# A nanobody against a mycobacterial PASTA domain

The target is a PASTA domain-containing protein from Mycolicibacterium, possibly just one domain of it. The site spans helical residues, strands and neighbouring loops, mixing aromatic side chains with polar groups.

Target sequence: MCVNAVACSSSEPPAEEPGFVMPSLVGQYWTDAYPELVNEGWSGTLEKLPSSAAGPENSNRIIMQDPPAGTRIDSETVITLRFGA

Starting nanobody: QVQLQESGGGLVQAGGSLRLSCTTSGLDIIYYALSWFRQAPGEEREFVGAILGGPRWTDYADSVKGRFTISRDNAKNTFYLQMNSLKTEDTAVYYCAASKKFGNYDEDSYDYWGQGTQVTVSS

In silico complex, binder last:
Amino acid sequence: MCVNAVACSSSEPPAEEPGFVMPSLVGQYWTDAYPELVNEGWSGTLEKLPSSAAGPENSNRIIMQDPPAGTRIDSETVITLRFGA
Amino acid sequence: QVQLQESGGGLVQAGGSLRLSCTTSGLDIIYYALSWFRQAPGEEREFVGAILGGPRWTDYADSVKGRFTISRDNAKNTFYLQMNSLKTEDTAVYYCAASKKFGNYDEDSYDYWGQGTQVTVSS
Repeated sequence: MCVNAVACSSSEPPAEEPGFVMPSLVGQYWTDAYPELVNEGWSGTLEKLPSSAAGPENSNRIIMQDPPAGTRIDSETVITLRFGA
Repeated sequence: QVQLQESGGGLVQAGGSLRLSCTTSGLDIIYYALSWFRQAPGEEREFVGAILGGPRWTDYADSVKGRFTISRDNAKNTFYLQMNSLKTEDTAVYYCAASKKFGNYDEDSYDYWGQGTQVTVSS
């Protein structure tokens, strides 16, 4: 019964989606965050915002990320980071 | 053991060009922030510019923007400083450095340093 051709097409085997879930990077150093992104398949553009004071425990650590953790991203997503000064 | 070694320094007339190289061993530069610093006599060491080994990203001190370019060759574990339109105030010992961190350009944020190469710009 194929009166609903659109519904029939919904039974296609799921294709593996390109991309992955954005990990939580806040609190990490770059050398820990970058391999995690590469291992997930990221090769996109990095944007670095000016660093902001965030206490000595956050010096050189990521203090903000965009996209936020949990966002679906792909290999070419632009990732924006801010670091603690 | 991690080692960084600068080369390519020398004497050049104002308006001229030099290219510095930083050859690294004992690390894979793709995971590091890679930077050039310089120190003129009687002054503190100052940031010149940085490049990431992995993603495409660079930054430069205002005093050198448009004149200096940092590049890298990851297959050779080497990064470079192309200096154009040199001025006498560019005279300094130039150092390459690498950091596991990326946030700050403070000297204390860098884990590995070269021994320096002299650049002298004569008028």

Numbering is sequential along each chain, without an antibody scheme. All structures and binding effects here are inferred by computation, not observed in experiments.

Initially, the binder's CDR1 loop lies against target Tyr34 and Pro35, CDR2 stretches from target Trp30 to Lys48, and CDR3 reaches target Thr31, Asn60 and Phe83. Each mutant is built from the current lead and compared with it.

## CDR2 and its neighbours

The first mutant has leucine in place of Ala33 in CDR1 and phenylalanine in place of Trp57 in CDR2. It scores above the start and becomes the current lead. Position 33 makes no lasting contact either way. Trp57 rests on target Lys48, whereas Phe57 also reaches target Leu46, and binder Arg56 gains a backbone hydrogen bond with target Gly44. The smaller ring may let CDR2 settle closer, though the mutations are not separated.

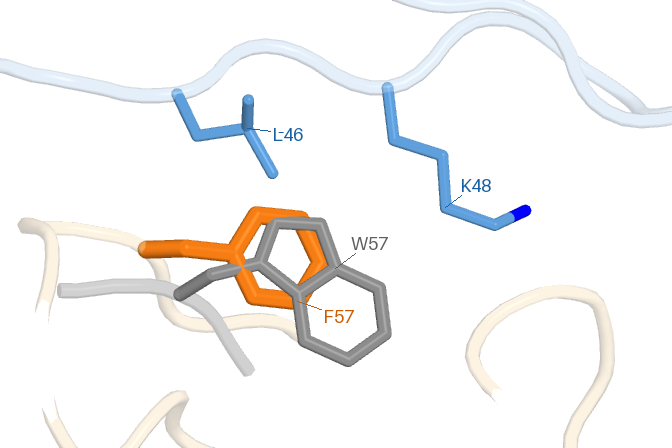
Phenylalanine in place of Trp57 near target Leu46 and Lys48, with the old side chain gray, the new one orange and target residues blue. Throughout, dashed lines are the polar contacts of just the one model drawn; the text follows the consensus of the predictions, so the two can differ.

With alanine in place of both Leu52 and Gly54, the mutant scores far below the lead and cannot be placed reliably on the target. Leu52 normally covers target Trp30 and Leu46, while Gly54 only grazes target Tyr34. Lost hydrophobic surface or a less flexible loop could be responsible.

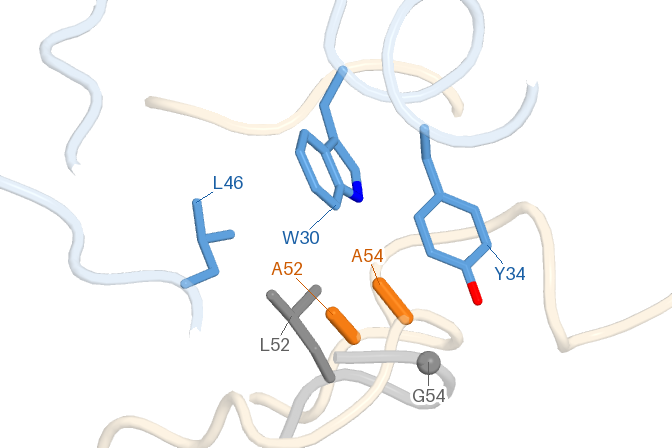
Alanine in place of Leu52 and Gly54, with target Trp30, Tyr34 and Leu46.

Leucine in place of Phe57, with alanine in place of Gly103 in CDR3, weakens the modelled interaction. Leu57 keeps target Leu46 but loses Lys48, and binder Leu52 comes off Leu46. Ala103 retains its backbone hydrogen bonds and adds one to target Asn60, so poorer CDR2 packing seems the likelier cause.

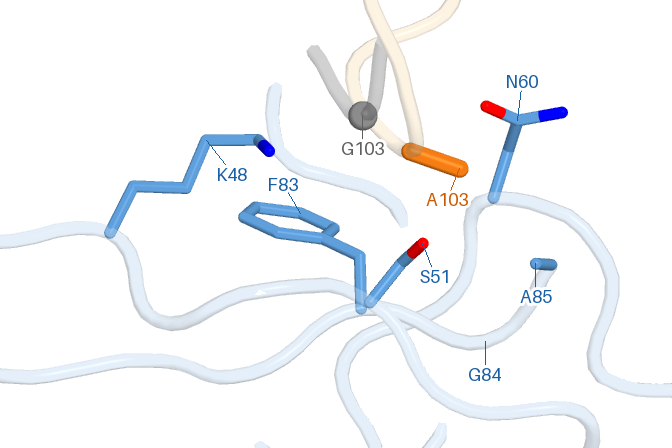
Alanine in place of Gly103 near target Lys48, Ser51 and Asn60.

## Against the target's strands and Tyr34

Next come isoleucine in place of Arg56 and tryptophan in place of Phe102, and the modelled interaction gets much weaker. Ile56 preserves the backbone bonds to target Gly44 and Leu46. Trp102 meets the same target cluster as phenylalanine: Trp30, Leu46, Lys48 and Phe83. The contacts leave the drop unexplained, though lost charge or excess bulk might contribute.

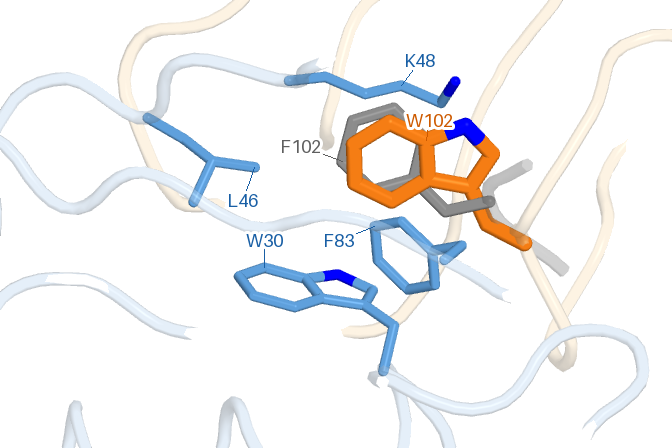
Tryptophan in place of Phe102 among target Trp30, Leu46, Lys48 and Phe83.

A mutant carrying aspartate in place of Tyr31 and leucine in place of Arg56 scores below the lead. The tyrosine ring lies against target Tyr34 and Pro35, a nonpolar patch that the short, charged aspartate no longer holds. Leu56 still touches target Thr45 but loses the backbone bond to Gly44. Either loss could matter.

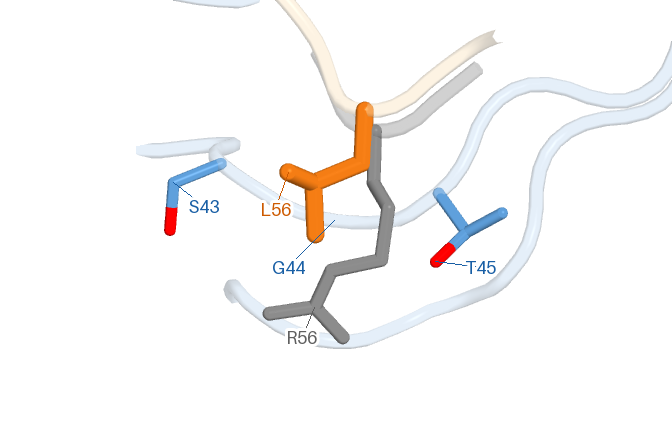
Leucine in place of Arg56 beside target Ser43, Gly44 and Thr45.

Leucine in place of Phe102, on its own, strengthens the modelled interaction and gives a new lead. Leu102 keeps target Trp30, Lys48 and Phe83 while giving up Leu46, and the backbone of binder Lys100 gains a hydrogen bond to target Thr31. A compact hydrophobic side chain apparently fits better here, even though it touches fewer residues.

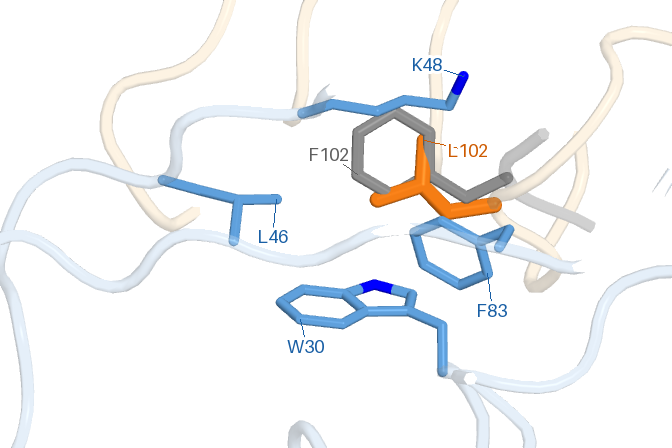
Leucine in place of Phe102 among target Trp30, Leu46, Lys48 and Phe83.

## Around the target's Tyr29, Thr31 and Gly44

Lysine in place of Gly54, together with arginine in place of Lys100, scores below the lead. Lys54 merely brushes target Tyr34, as glycine does. Arg100 loses the backbone bond to target Thr31, and binder Pro55 slips off target Trp30, suggesting that both loops shift.

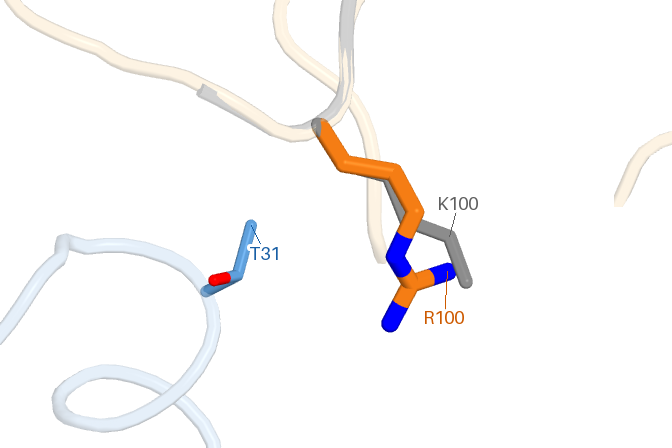
Arginine in place of Lys100 beside target Thr31.

The modelled interaction gets weaker with serine in place of Gly54 and tyrosine in place of Lys101. Both replace glancing contacts: Ser54 hydrogen-bonds to target Tyr34, and Tyr101 leans on target Tyr29. However, binder Tyr31 leaves Tyr34, and binder Arg56 loses its hold on target Gly44 and Thr45. The new contacts seem to cost more than they return.

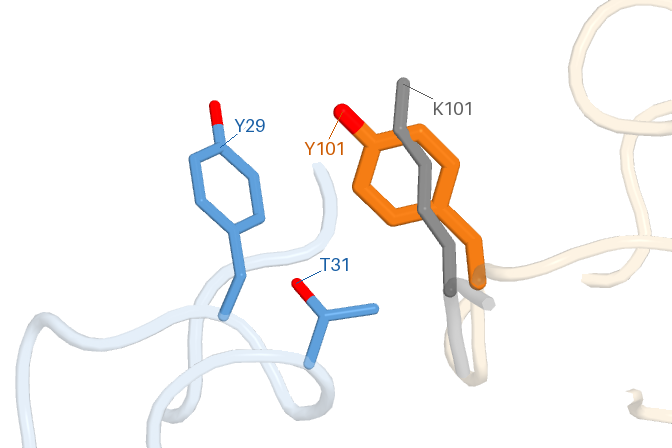
Tyrosine in place of Lys101 near target Tyr29 and Thr31.

Isoleucine in place of Arg56, now paired with phenylalanine in place of Tyr105, scores far below the lead. In this lead, Arg56 forms a salt bridge with target Glu76 and a hydrogen bond to Thr45, which isoleucine's side chain cannot supply. Phe105 still rests on target Lys48, but binder Asn104 loses bonds to target Ser51 and Gly84. Both Ile56 mutants fare badly, which suggests that arginine matters without isolating its effect.

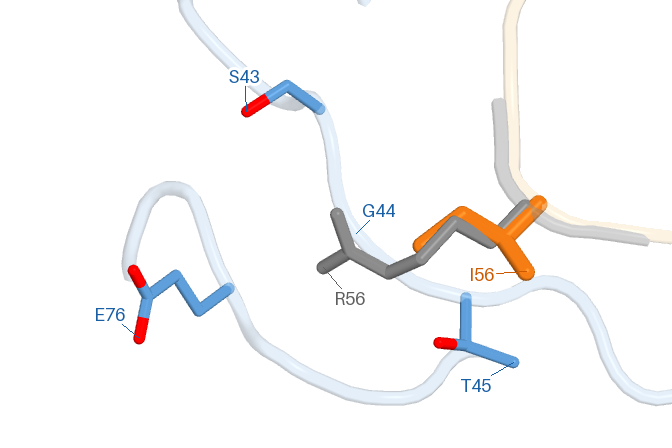
Isoleucine in place of Arg56 near target Gly44, Thr45 and Glu76.

With tyrosine in place of Gly54 and serine in place of Phe57, the score falls far below the lead's, and no dependable binding mode emerges. Serine is probably too small and polar to replace the ring against target Leu46 and Lys48, while tyrosine may crowd the loop near target Tyr34.

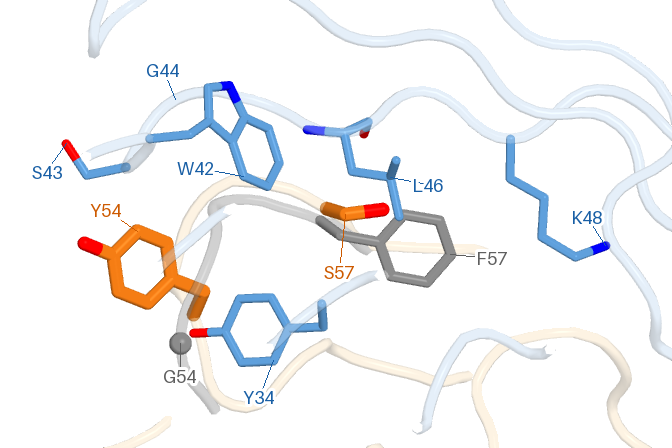
Tyrosine in place of Gly54 and serine in place of Phe57, laid onto the lead's pose near target Tyr34, Leu46 and Lys48.

Arginine in place of Lys100 returns, this time with leucine in place of Lys101. The mutant scores above the lead and replaces it. Lys100 bonds to target Thr31 through its backbone, whereas Arg100 both hydrogen-bonds and packs there. Leu101 trades a faint contact for hydrophobic packing on target Tyr29, and binder Tyr31 regains target Pro35. Since Arg100 also appears in a weaker-scoring mutant, its value may depend on the accompanying mutation.

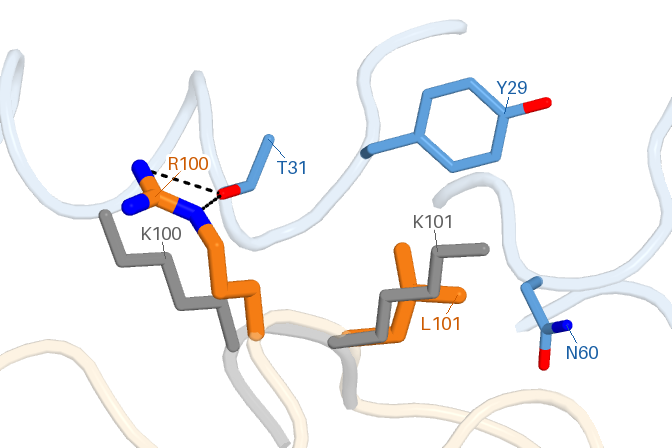
Arginine in place of Lys100 and leucine in place of Lys101, with target Tyr29, Thr31 and Asn60.

## CDR3 at the target's Lys48, and CDR1

Isoleucine in place of Leu102, plus leucine in place of Tyr105, makes the modelled interaction much weaker. Ile102 keeps target Trp30 and Phe83, but its packing on Lys48 gives way to a backbone hydrogen bond. Leu105 loses Lys48 too, and binder Leu52 leaves Trp30. Uncovering the lysine's hydrocarbon stem is a plausible cost.

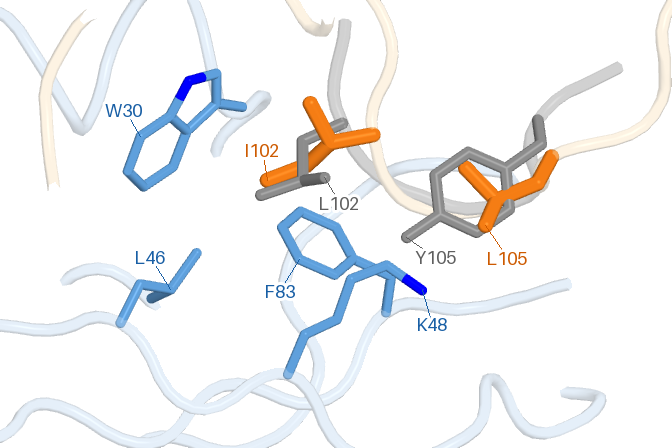
Isoleucine in place of Leu102 and leucine in place of Tyr105, with target Trp30, Leu46, Lys48 and Phe83.

Asparagine in place of Tyr31 scores below the lead. Packing on target Tyr34 and Pro35 disappears, as it does with aspartate. Because this mutation is alone and uncharged, it points to the value of the ring itself.

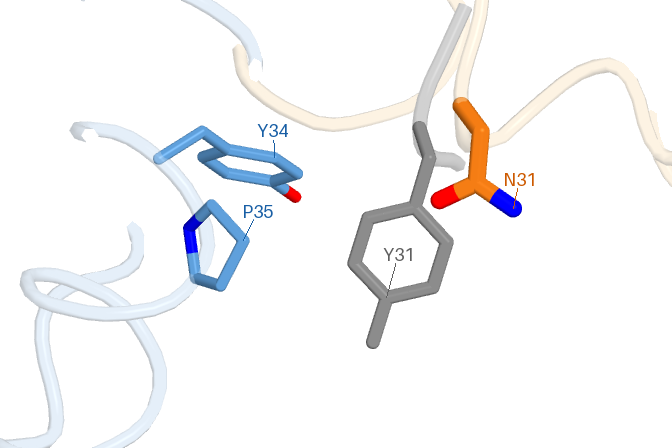
Asparagine in place of Tyr31 near target Tyr34 and Pro35.

Combining valine in place of Gly54 with methionine in place of Leu102 greatly weakens the modelled interaction. Val54 now presses on target Tyr34, and Met102 adds target Leu46 to leucine's contacts. Yet binder Asn104 loses its hydrogen bonds to target Asn60, and binder Tyr31 leaves target Pro35. The extra packing may displace these anchors.

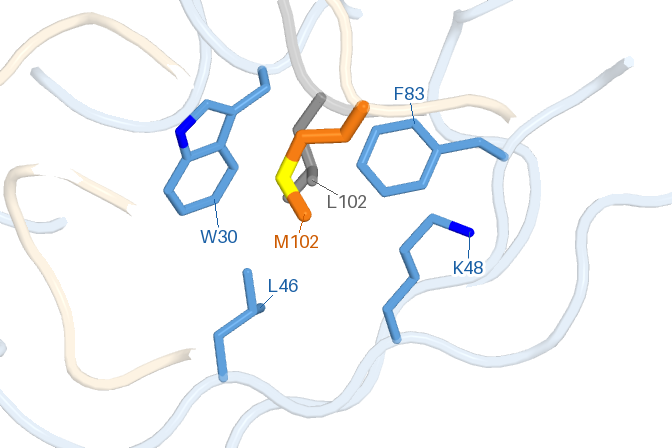
Methionine in place of Leu102 among target Trp30, Leu46, Lys48 and Phe83.

A mutant with alanine in place of Ile30 and arginine in place of Tyr105 scores far below the lead. Position 30 hardly reaches target Tyr34 in either form. Arg105 gives up the ring's contact with target Lys48, perhaps through repulsion between like charges, and binder Asn104 again loses its bonds to target Asn60.

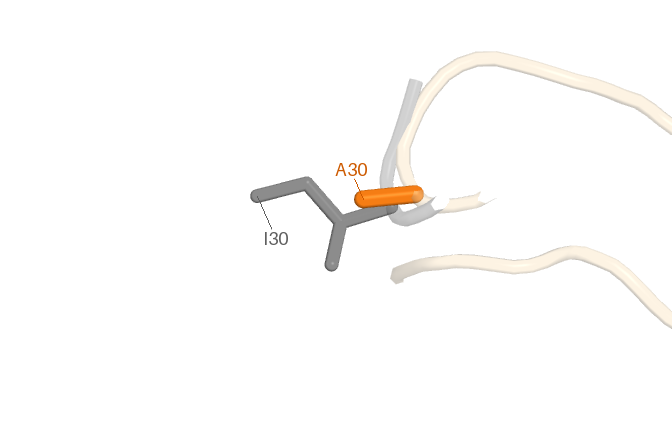
Alanine in place of Ile30, with no target residue close enough to draw.

## CDR2 at the target's aromatic patch

Leucine in place of Pro55 makes the modelled interaction far weaker. Leucine keeps proline's contacts with target Trp30, Tyr34 and Trp42 and adds Leu46. However, binder Tyr31 loses target Tyr34 and Pro35, and binder Arg56 loses its backbone bond to target Gly44. Proline's compact, rigid ring probably shapes the loop so that these contacts can coexist.

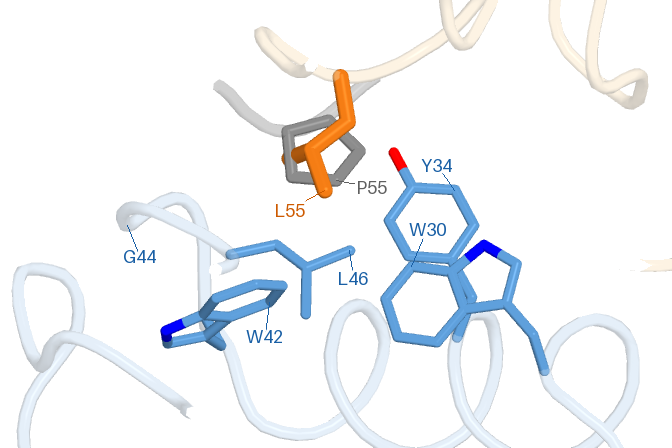
Leucine in place of Pro55 near target Trp30, Tyr34, Trp42 and Leu46.

Glutamate in place of Gly54 and threonine in place of Pro55 score far below the lead, leaving the binder's position uncertain. The pair brings polar groups to the target's aromatic patch and removes both residues likely to define the loop's turn.

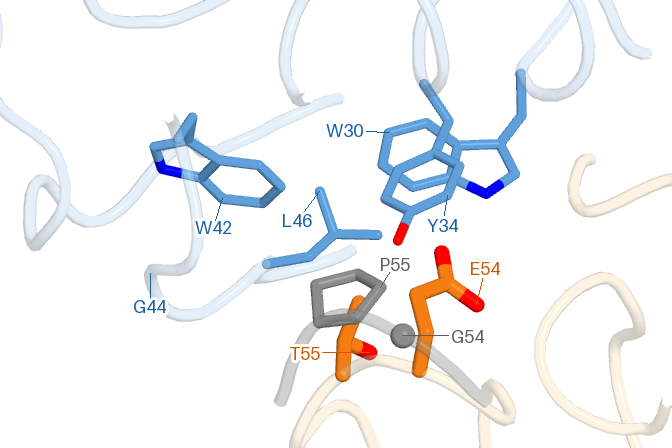
Glutamate in place of Gly54 and threonine in place of Pro55, with target Trp30, Tyr34 and Trp42.

## What this target wants from a binder

The best design carries Leu33, Phe57, Arg100, Leu101 and Leu102. It scores far above the start, and its interface is predicted with confidence.

Final nanobody: QVQLQESGGGLVQAGGSLRLSCTTSGLDIIYYLLSWFRQAPGEEREFVGAILGGPRFTDYADSVKGRFTISRDNAKNTFYLQMNSLKTEDTAVYYCAASRLLGNYDEDSYDYWGQGTQVTVSS

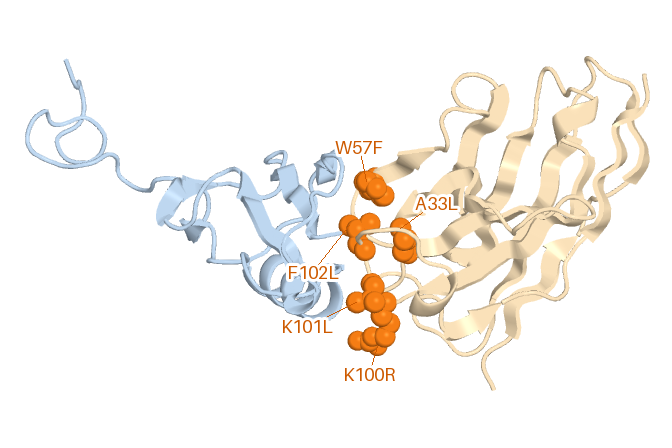
The final complex, with the target pale blue, the binder pale orange and side chains that differ from the start as orange spheres.

The predictions favor closely fitting hydrophobic side chains around target Trp30: binder Leu52, Pro55 and Leu102. They favor rings at binder position 31, against target Tyr34 and Pro35, and at 57 and 105, against target Lys48, with binder Leu101 covering target Tyr29. Polar anchors complete the interface: binder Arg56 to target Gly44, Thr45 and Glu76, binder Arg100 to target Thr31, and binder Asn104 to target Ser51 and Asn60.

The evidence is most direct for Tyr31, Pro55 and Leu102, each tested alone. Paired mutations also argue for keeping Gly54, Arg56 and Tyr105. The predictions disfavor short polar residues at 31, replacing the proline at 55, and gaining a local contact at the expense of neighbouring anchors.